# Fitting a minibinder to the charged face of CdiIo1

The binding site on CdiIo1, a protein from Pseudomonas, posed a problem of mixed chemistry. Glutamates and arginines lay among leucines, aromatic rings and exposed loop backbone, so a binder had to cover nonpolar surface while compensating polar groups for the water they lost.

Target sequence: MNSSCQHVLCGLVDFSKKLPDNVVKVKKGMTFFVERSALYSLSILKLLFFVSVNSSAKKIFFCFLVAQKNKFEISSVYEVDLLEINFTEIENRLCALYEKHVLVGEVGRIVAFSDMVSWVLYEEVLEELGVLVMLDETKSVYSNFDFGEFVSREFMMEQADLGLYRKEYVDKLISNY

Starting minibinder, 75 residues: MEAIVRELRDSPRLPYRLVRVRYDGVVYAYRVFVGSGELVVDPVRSYYPDDPVDGRLVPSPEAAALALAYVEERR

The predicted pose of the binder on its target:
Amino acid sequence: MNSSCQHVLCGLVDFSKKLPDNVVKVKKGMTFFVERSALYSLSILKLLFFVSVNSSAKKIFFCFLVAQKNKFEISSVYEVDLLEINFTEIENRLCALYEKHVLVGEVGRIVAFSDMVSWVLYEEVLEELGVLVMLDETKSVYSNFDFGEFVSREFMMEQADLGLYRKEYVDKLISNY
Amino acid sequence: MEAIVRELRDSPRLPYRLVRVRYDGVVYAYRVFVGSGELVVDPVRSYYPDDPVDGRLVPSPEAAALALAYVEERR
């Protein structure tokens, strides 16, 4: 179970790095920023499912990684079968896993991806920040989605100007993604 | 001004509100849980704005009180 995801994860993410560095190893076609967790956003989850189905994916993996380790270690994996989608149950399960494992400090990183790897979601819990990388630049999939739940680069720059983010951090993040 | 208090994103489905407080040269990130009656402030991290090293939690009753007051005013 965890070993199959481990091989894919090592190909997708450089676990020796942290944001704002280029942590996601795959080509960045389109990038988006999320605050807190995309797991609490039904609209973002629906977007990820639509992109996955359009790329003929069968499964999505949500991997919760142990906090405060020098090395990569999987705490748990939640696998979603895209043939039998129930958004309410999936959202409830993800929120429950987040509360059970992440909010108590057990999990430090979250990585999600489809089995076709058309996108990668990478989140750092302590920063309350994540990046969503879409490998395909196919814009027609996105035409009806509300992107207002993503964090704009302009908002992050404003927060850095106010001293609420480190300016060097934000400058590198925007440059790398 | 000693304090700048911001909430990054408000969402009614989140079990907590994330509040950042800049107080006395330190930035604090707090999860403020909105429970049945009282707010609970849970410190997540703190750091100095110009320090590239990810620091450990710095306790501040003052910054925590600012985060609590901010959320209390916006209940």

All structures and outcomes here were computed by a predictive model, not measured in an experiment. Each variant was made from the running best and compared with it.

## The first two strands and their connecting loop

Glutamine in place of Leu18, on the binder's second strand, was predicted to strengthen binding and was kept. Leucine had touched target Arg36 and Glu128, whereas glutamine touched only Glu128. Elsewhere, binder Arg6 gained a salt bridge to target Glu35, so the benefit may have come from the neighbors settling differently.

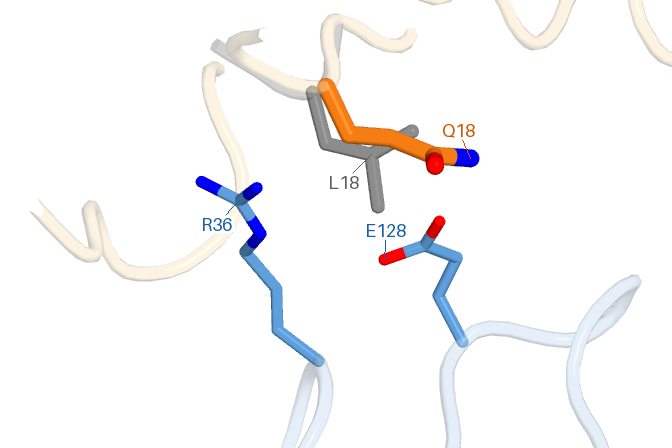
Glutamine (orange) in place of Leu18 (gray), with target Arg36 and Glu128 (blue). Each close-up shows one of several predicted models, with close polar atoms joined by dashes; the text follows the consensus of the predictions, so the two can differ.

Leucine in place of Arg6, with phenylalanine in place of Tyr16, was predicted to weaken binding. On the first strand, leucine preserved the packing against target Phe155, Gln159 and Leu164 but could not pair with Glu35. In the loop, phenylalanine lacked the hydroxyl that had bonded to target Tyr98 and Glu128. Either polar loss could have been responsible.

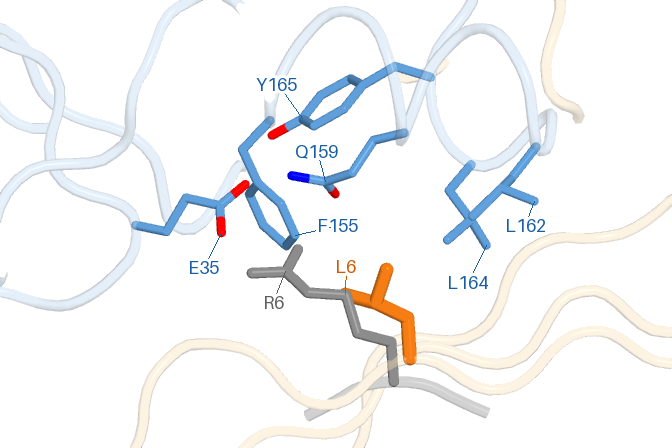
Leucine in place of Arg6, near target Glu35, Phe155, Gln159 and Leu164.

With alanine in place of Gln18 and histidine in place of Arg22, predicted affinity was higher, and both second-strand mutations were carried forward. Alanine rested against target Arg36 instead of Glu128. Histidine reproduced arginine's hydrogen bond to the backbone of target Leu162 and its contact with Gly163. The two contributions could not be separated.

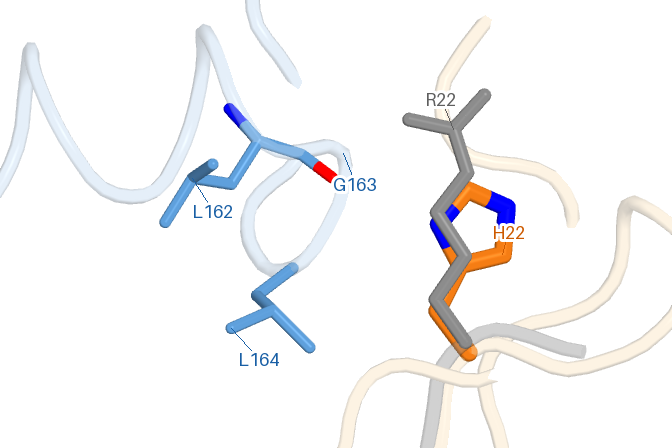
Histidine in place of Arg22, beside target Leu162, Gly163 and Leu164.

Methionine in place of Arg6, together with glutamate in place of Asp51, was computed to be unfavorable. Methionine still lay against target Gln159 and Leu164 but gave up the Glu35 salt bridge and hydrogen bonds to Gln159 and Tyr165. Binder loop position 51 only grazed the target either way, suggesting that arginine's charged tip was the greater loss.

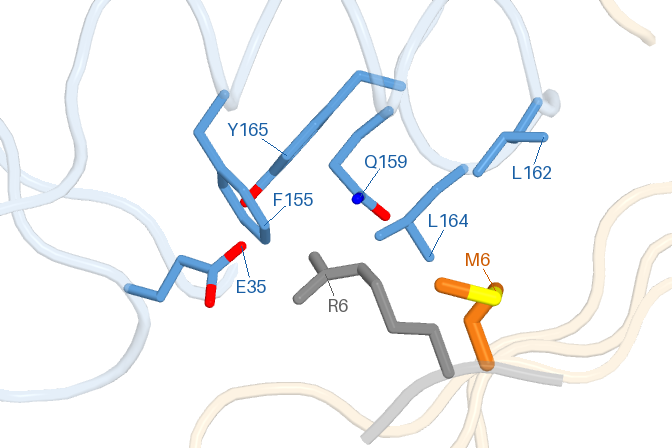
Methionine in place of Arg6, with target Glu35, Gln159, Leu164 and Tyr165.

Lysine in place of Arg9 and isoleucine in place of Pro49, both in loops, were predicted to diminish binding. Lysine kept the salt bridge to target Glu149 but exchanged arginine's hydrogen bonds to the backbone of Glu35 and Ser37 for a bond to Gly148. Isoleucine lost proline's contact with target Gly163. Conserving charge was not enough in this pairing.

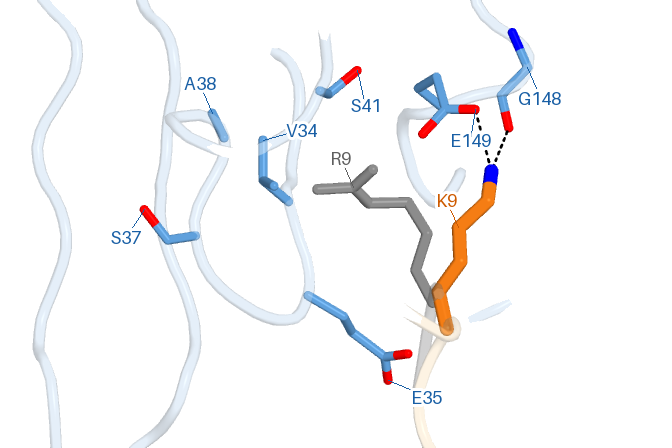
Lysine in place of Arg9, among target Glu35, Ser37, Gly148 and Glu149.

## Across the sheet and its periphery

Predicted affinity was lower with proline in place of Phe33 and phenylalanine in place of Arg45. On the fourth strand, the new ring still covered target Leu126 and Glu127, but without arginine's backbone-directed hydrogen bond or salt bridge. Binder Phe33 had only brushed target Leu103, though proline, which lacks a backbone NH, may also have disturbed the third strand.

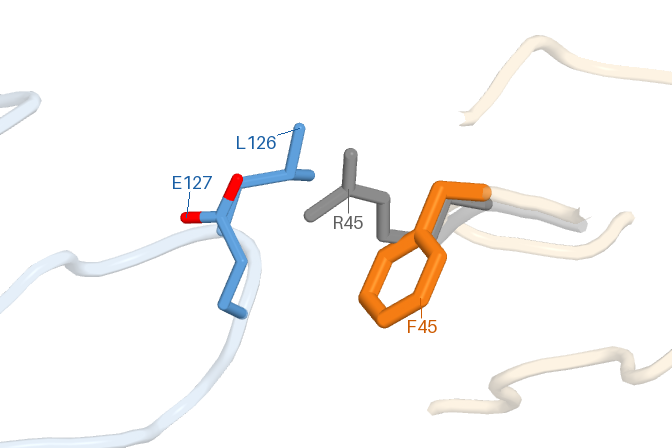
Phenylalanine in place of Arg45, next to target Leu126 and Glu127.

Arginine in place of Gly35 and alanine in place of Leu57 were predicted to boost binding, and this variant became the running best. Neither position, on the third strand and in a loop respectively, made a steady contact with the target before or after. The contacts did not explain the gain.

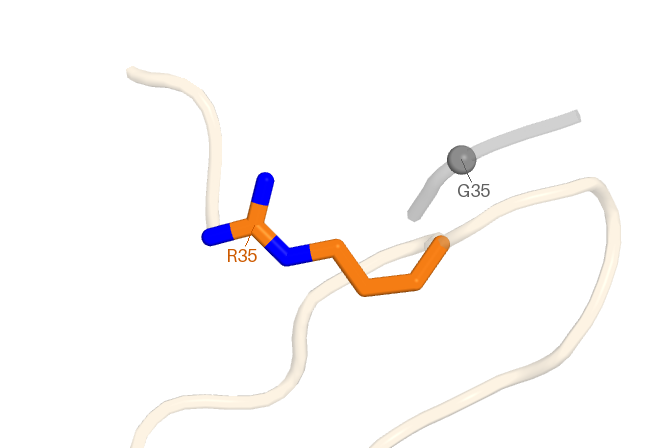
Arginine in place of Gly35, with no target residue near enough to draw.

Tryptophan in place of Ala18, with threonine in place of His22, was predicted to weaken binding greatly. The binder could no longer be placed on the target with confidence. Alanine had sat directly against target Arg36, so a bulky indole plausibly did not fit, although losing histidine's bond to target Leu162 may have contributed.

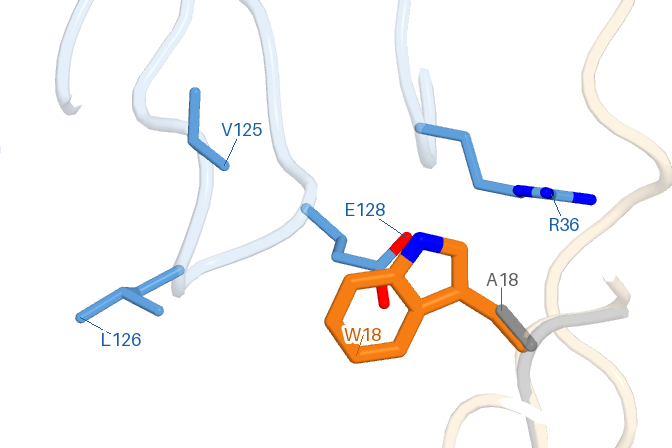
Tryptophan in place of Ala18, laid onto the earlier pose near target Arg36, Val125, Leu126 and Glu128.

Valine in place of Ala18 and glutamate in place of Arg45 left predicted affinity about the same and were not kept. Valine reached both Arg36 and Glu128 of the target. Glutamate lost the contacts with target Leu126 and Glu127, but the mutation also removed a positive charge near target Arg166. Gains and losses may have cancelled.

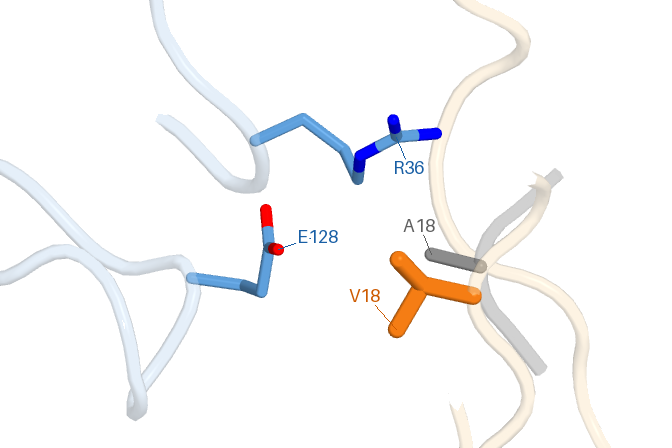
Valine in place of Ala18, with target Arg36 and Glu128.

## The loop over target Arg36 and the adjoining strands

Asparagine in place of Tyr16, with tyrosine in place of Arg17, was computed to be strongly unfavorable. Binder Tyr16 had nestled against target Arg36, Tyr98 and Leu103, while the shorter asparagine only hydrogen-bonded to Arg36. Binder position 17 hardly met the target in either form, making the lost ring the likelier cause.

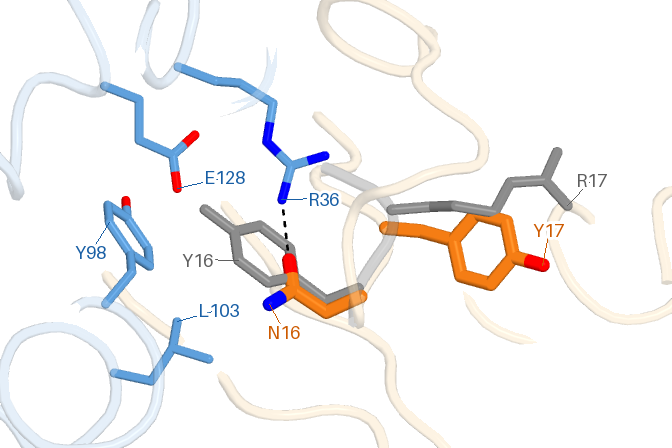
Asparagine in place of Tyr16 and tyrosine in place of Arg17, with target Arg36, Tyr98, Leu103 and Glu128.

With serine in place of Arg9 and asparagine in place of His22, predicted affinity was lower. Serine kept a main-chain bond to target Arg36 but reached neither Glu149 nor the backbone of Glu35 and Ser37. Asparagine still found a backbone partner, target Gly163 instead of Leu162, so the missing arginine probably mattered more.

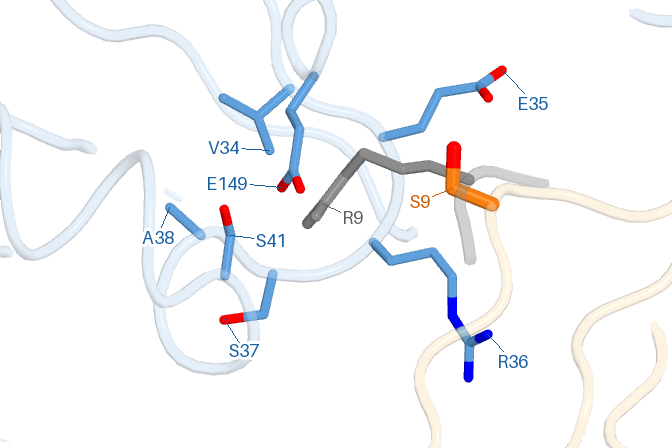
Serine in place of Arg9, near target Glu35, Arg36, Ser37 and Glu149.

Histidine in place of Arg9 and glycine in place of Asp54 were predicted to diminish binding. Histidine touched target Glu149 without forming a salt bridge, and the bonds to Glu35 and Ser37 again disappeared. In another binder loop, glycine removed a repulsion with target Glu127 but also a salt bridge to Arg166, so both mutations may have carried a cost.

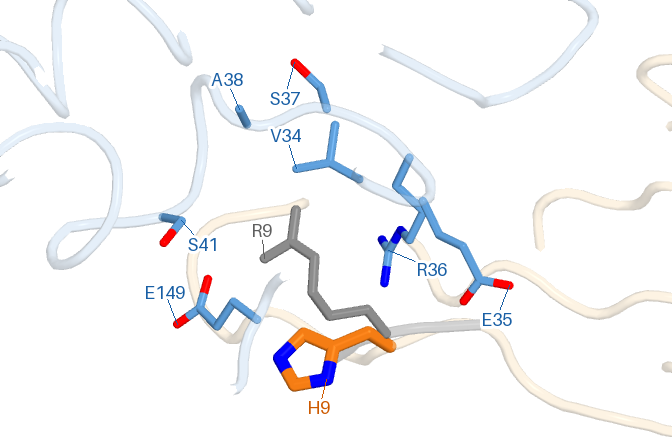
Histidine in place of Arg9, with target Glu35, Arg36, Ser37 and Glu149.

Leucine in place of Arg20, combined with aspartate in place of Arg31, was predicted to weaken binding severely, and no reliable bound arrangement emerged. Binder Arg20 had hydrogen-bonded to the backbone of target Glu127, and binder Arg31 had leaned on target Leu103. Removing both positive charges and adding a carboxylate probably left the sheet poorly matched to target Glu127 and Glu128.

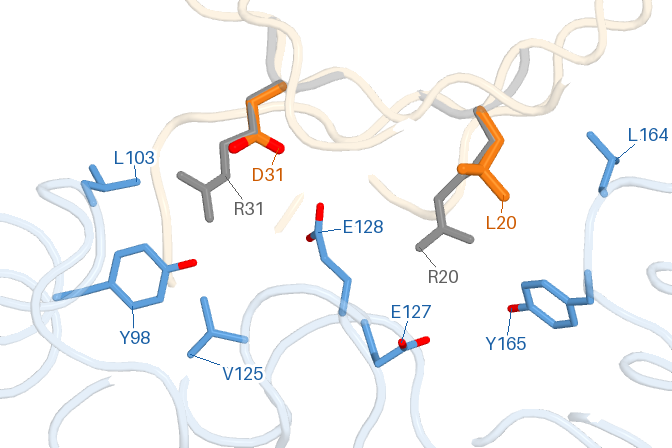
Leucine in place of Arg20 and aspartate in place of Arg31, laid onto the earlier pose near target Leu103, Glu127 and Glu128.

Tyrosine in place of Phe33 was computed to be unfavorable. Phenylalanine had rested on target Leu103, whereas tyrosine held no lasting contact. The added hydroxyl was the only difference, and it may have been hard to accommodate beside that nonpolar side chain.

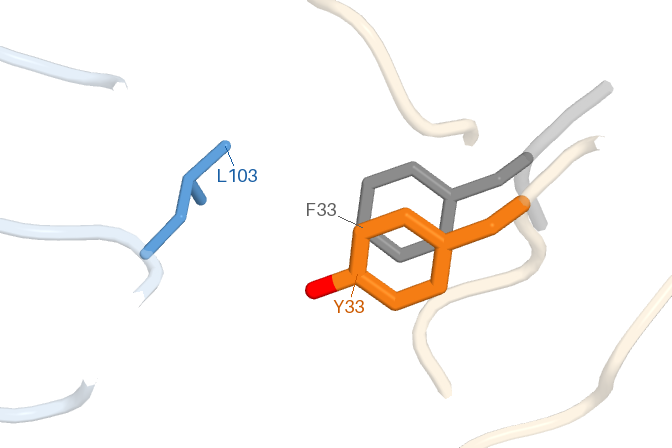
Tyrosine in place of Phe33, beside target Leu103.

## The sheet facing the target's Glu127 and Leu164 loops

Alanine in place of Val27 and phenylalanine in place of Tyr47 were predicted to strengthen binding, and both were kept. On the fourth strand, phenylalanine gave up a hydrogen bond to the backbone of target Leu164 but lay along Leu164, Tyr165 and Arg166. On the third, alanine touched that leucine less than valine had. Broader ring packing may have outweighed the lost bond, though neither mutation was tested alone.

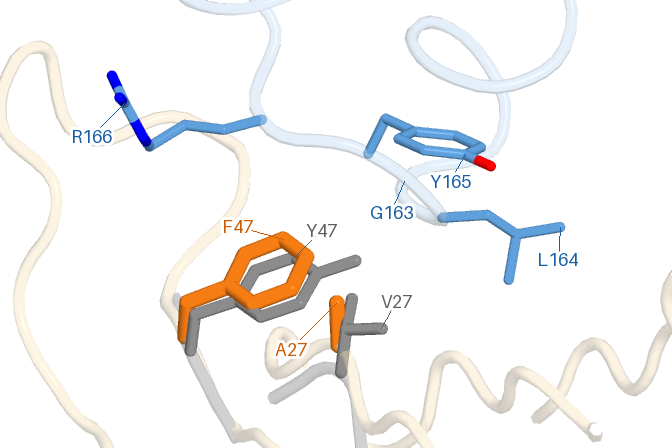
Phenylalanine in place of Tyr47 and alanine in place of Val27, along target Gly163 to Arg166.

Predicted affinity was essentially unchanged with lysine in place of Arg45 and serine in place of Val53, so the running best stood. Lysine preserved the salt bridge to target Glu127 but lost contact with Leu126. The loop serine gained a main-chain hydrogen bond to target Arg166, perhaps offsetting that loss.

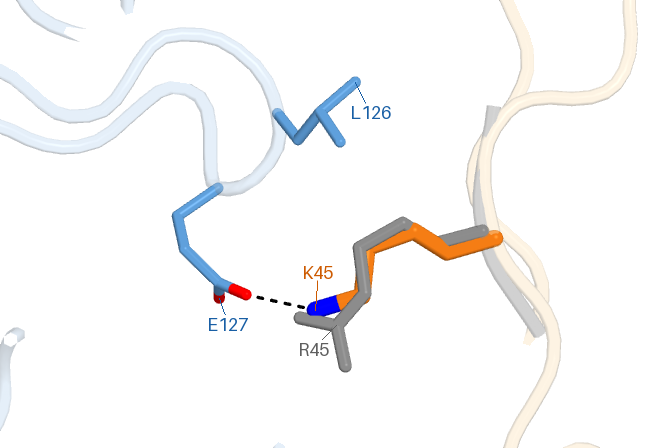
Lysine in place of Arg45, with target Leu126 and Glu127.

Proline in place of Ala18, with tyrosine in place of Phe47, was predicted to diminish binding sharply. Proline still touched target Arg36, but tyrosine left the target's Leu164 loop, and binder Arg9 lost its bonds to the backbone of target Glu35 and Ser37. Because earlier designs had tolerated this tyrosine, distortion of the second strand by proline seemed the likelier cause.

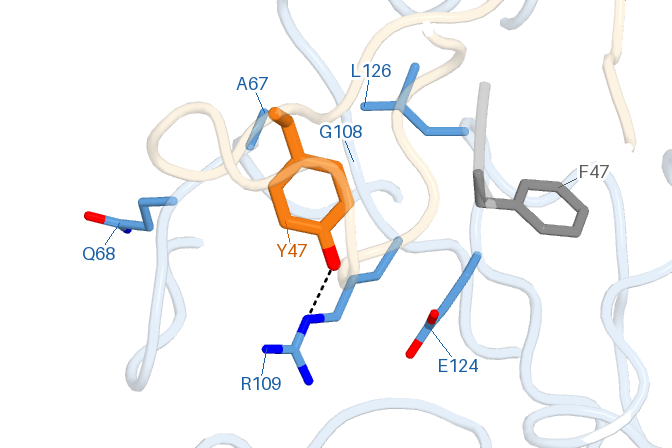
Tyrosine in place of Phe47, with the old binder laid onto the new pose near target Gln68, Arg109, Glu124 and Leu126.

Alanine in place of Ser11 and leucine in place of Ala29 were computed to be favorable and were kept. Binder loop position 11 only skimmed target Arg36 and Tyr40 in either form. On the third strand, leucine reached target Glu127 and Glu128 where alanine had made no steady contact, and binder Arg20 and Arg31 gained hydrogen bonds to target Tyr165 and Val125, respectively. Leucine plausibly filled a gap, though its effect was not isolated.

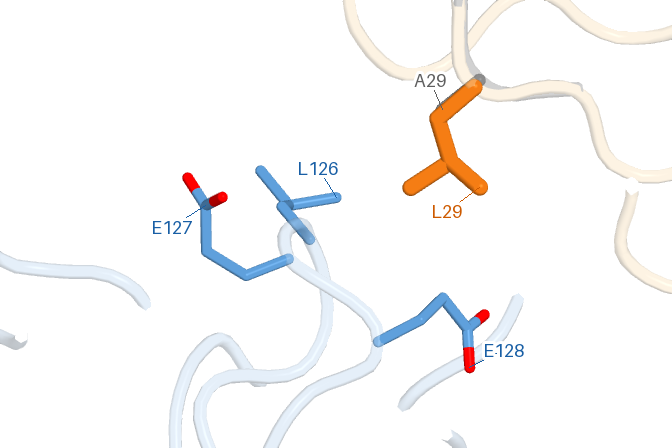
Leucine in place of Ala29, with target Leu126, Glu127 and Glu128.

## The whole interface

That variant was the best overall, with far higher predicted affinity than the starting design. Its retained mutations were Ala11, Ala18, His22, Ala27, Leu29, Arg35, Phe47 and Ala57.

Final sequence: MEAIVRELRDAPRLPYRAVRVHYDGVAYLYRVFVRSGELVVDPVRSFYPDDPVDGRAVPSPEAAALALAYVEERR

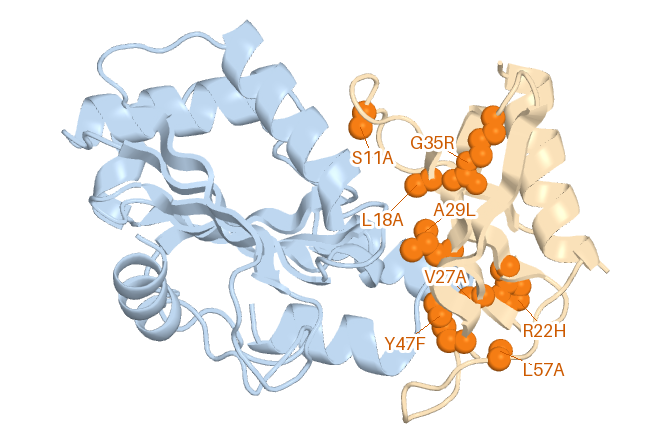
The final complex, with the target pale blue, the binder pale orange and the side chains that differ from the start as orange spheres.

The predictions favored arginines that combined charge pairing with hydrogen bonding: binder Arg6 at target Glu35 and Gln159, and binder Arg9 between target Glu149 and the backbone around Arg36. They also favored keeping the binder's Arg20 and Arg31 pair near target Glu127 and Glu128. Binder position 45 appeared more tolerant.

For packing, the favored binder had Tyr16 against target Tyr98 and Leu103, Phe33 on that same leucine, Phe47 along the target's Leu164 loop, and Leu29 against the target's paired glutamates. A compact residue suited binder position 18, and histidine at 22 supplied a hydrogen bond to the target's backbone.

The predictions disfavored replacing the binder's Arg6, Arg9 or Tyr16, making its central strands more acidic, putting tryptophan at 18, adding a hydroxyl at 33, and introducing proline into strands. Most of these preferences came from paired mutations, so the share of each position remained an inference.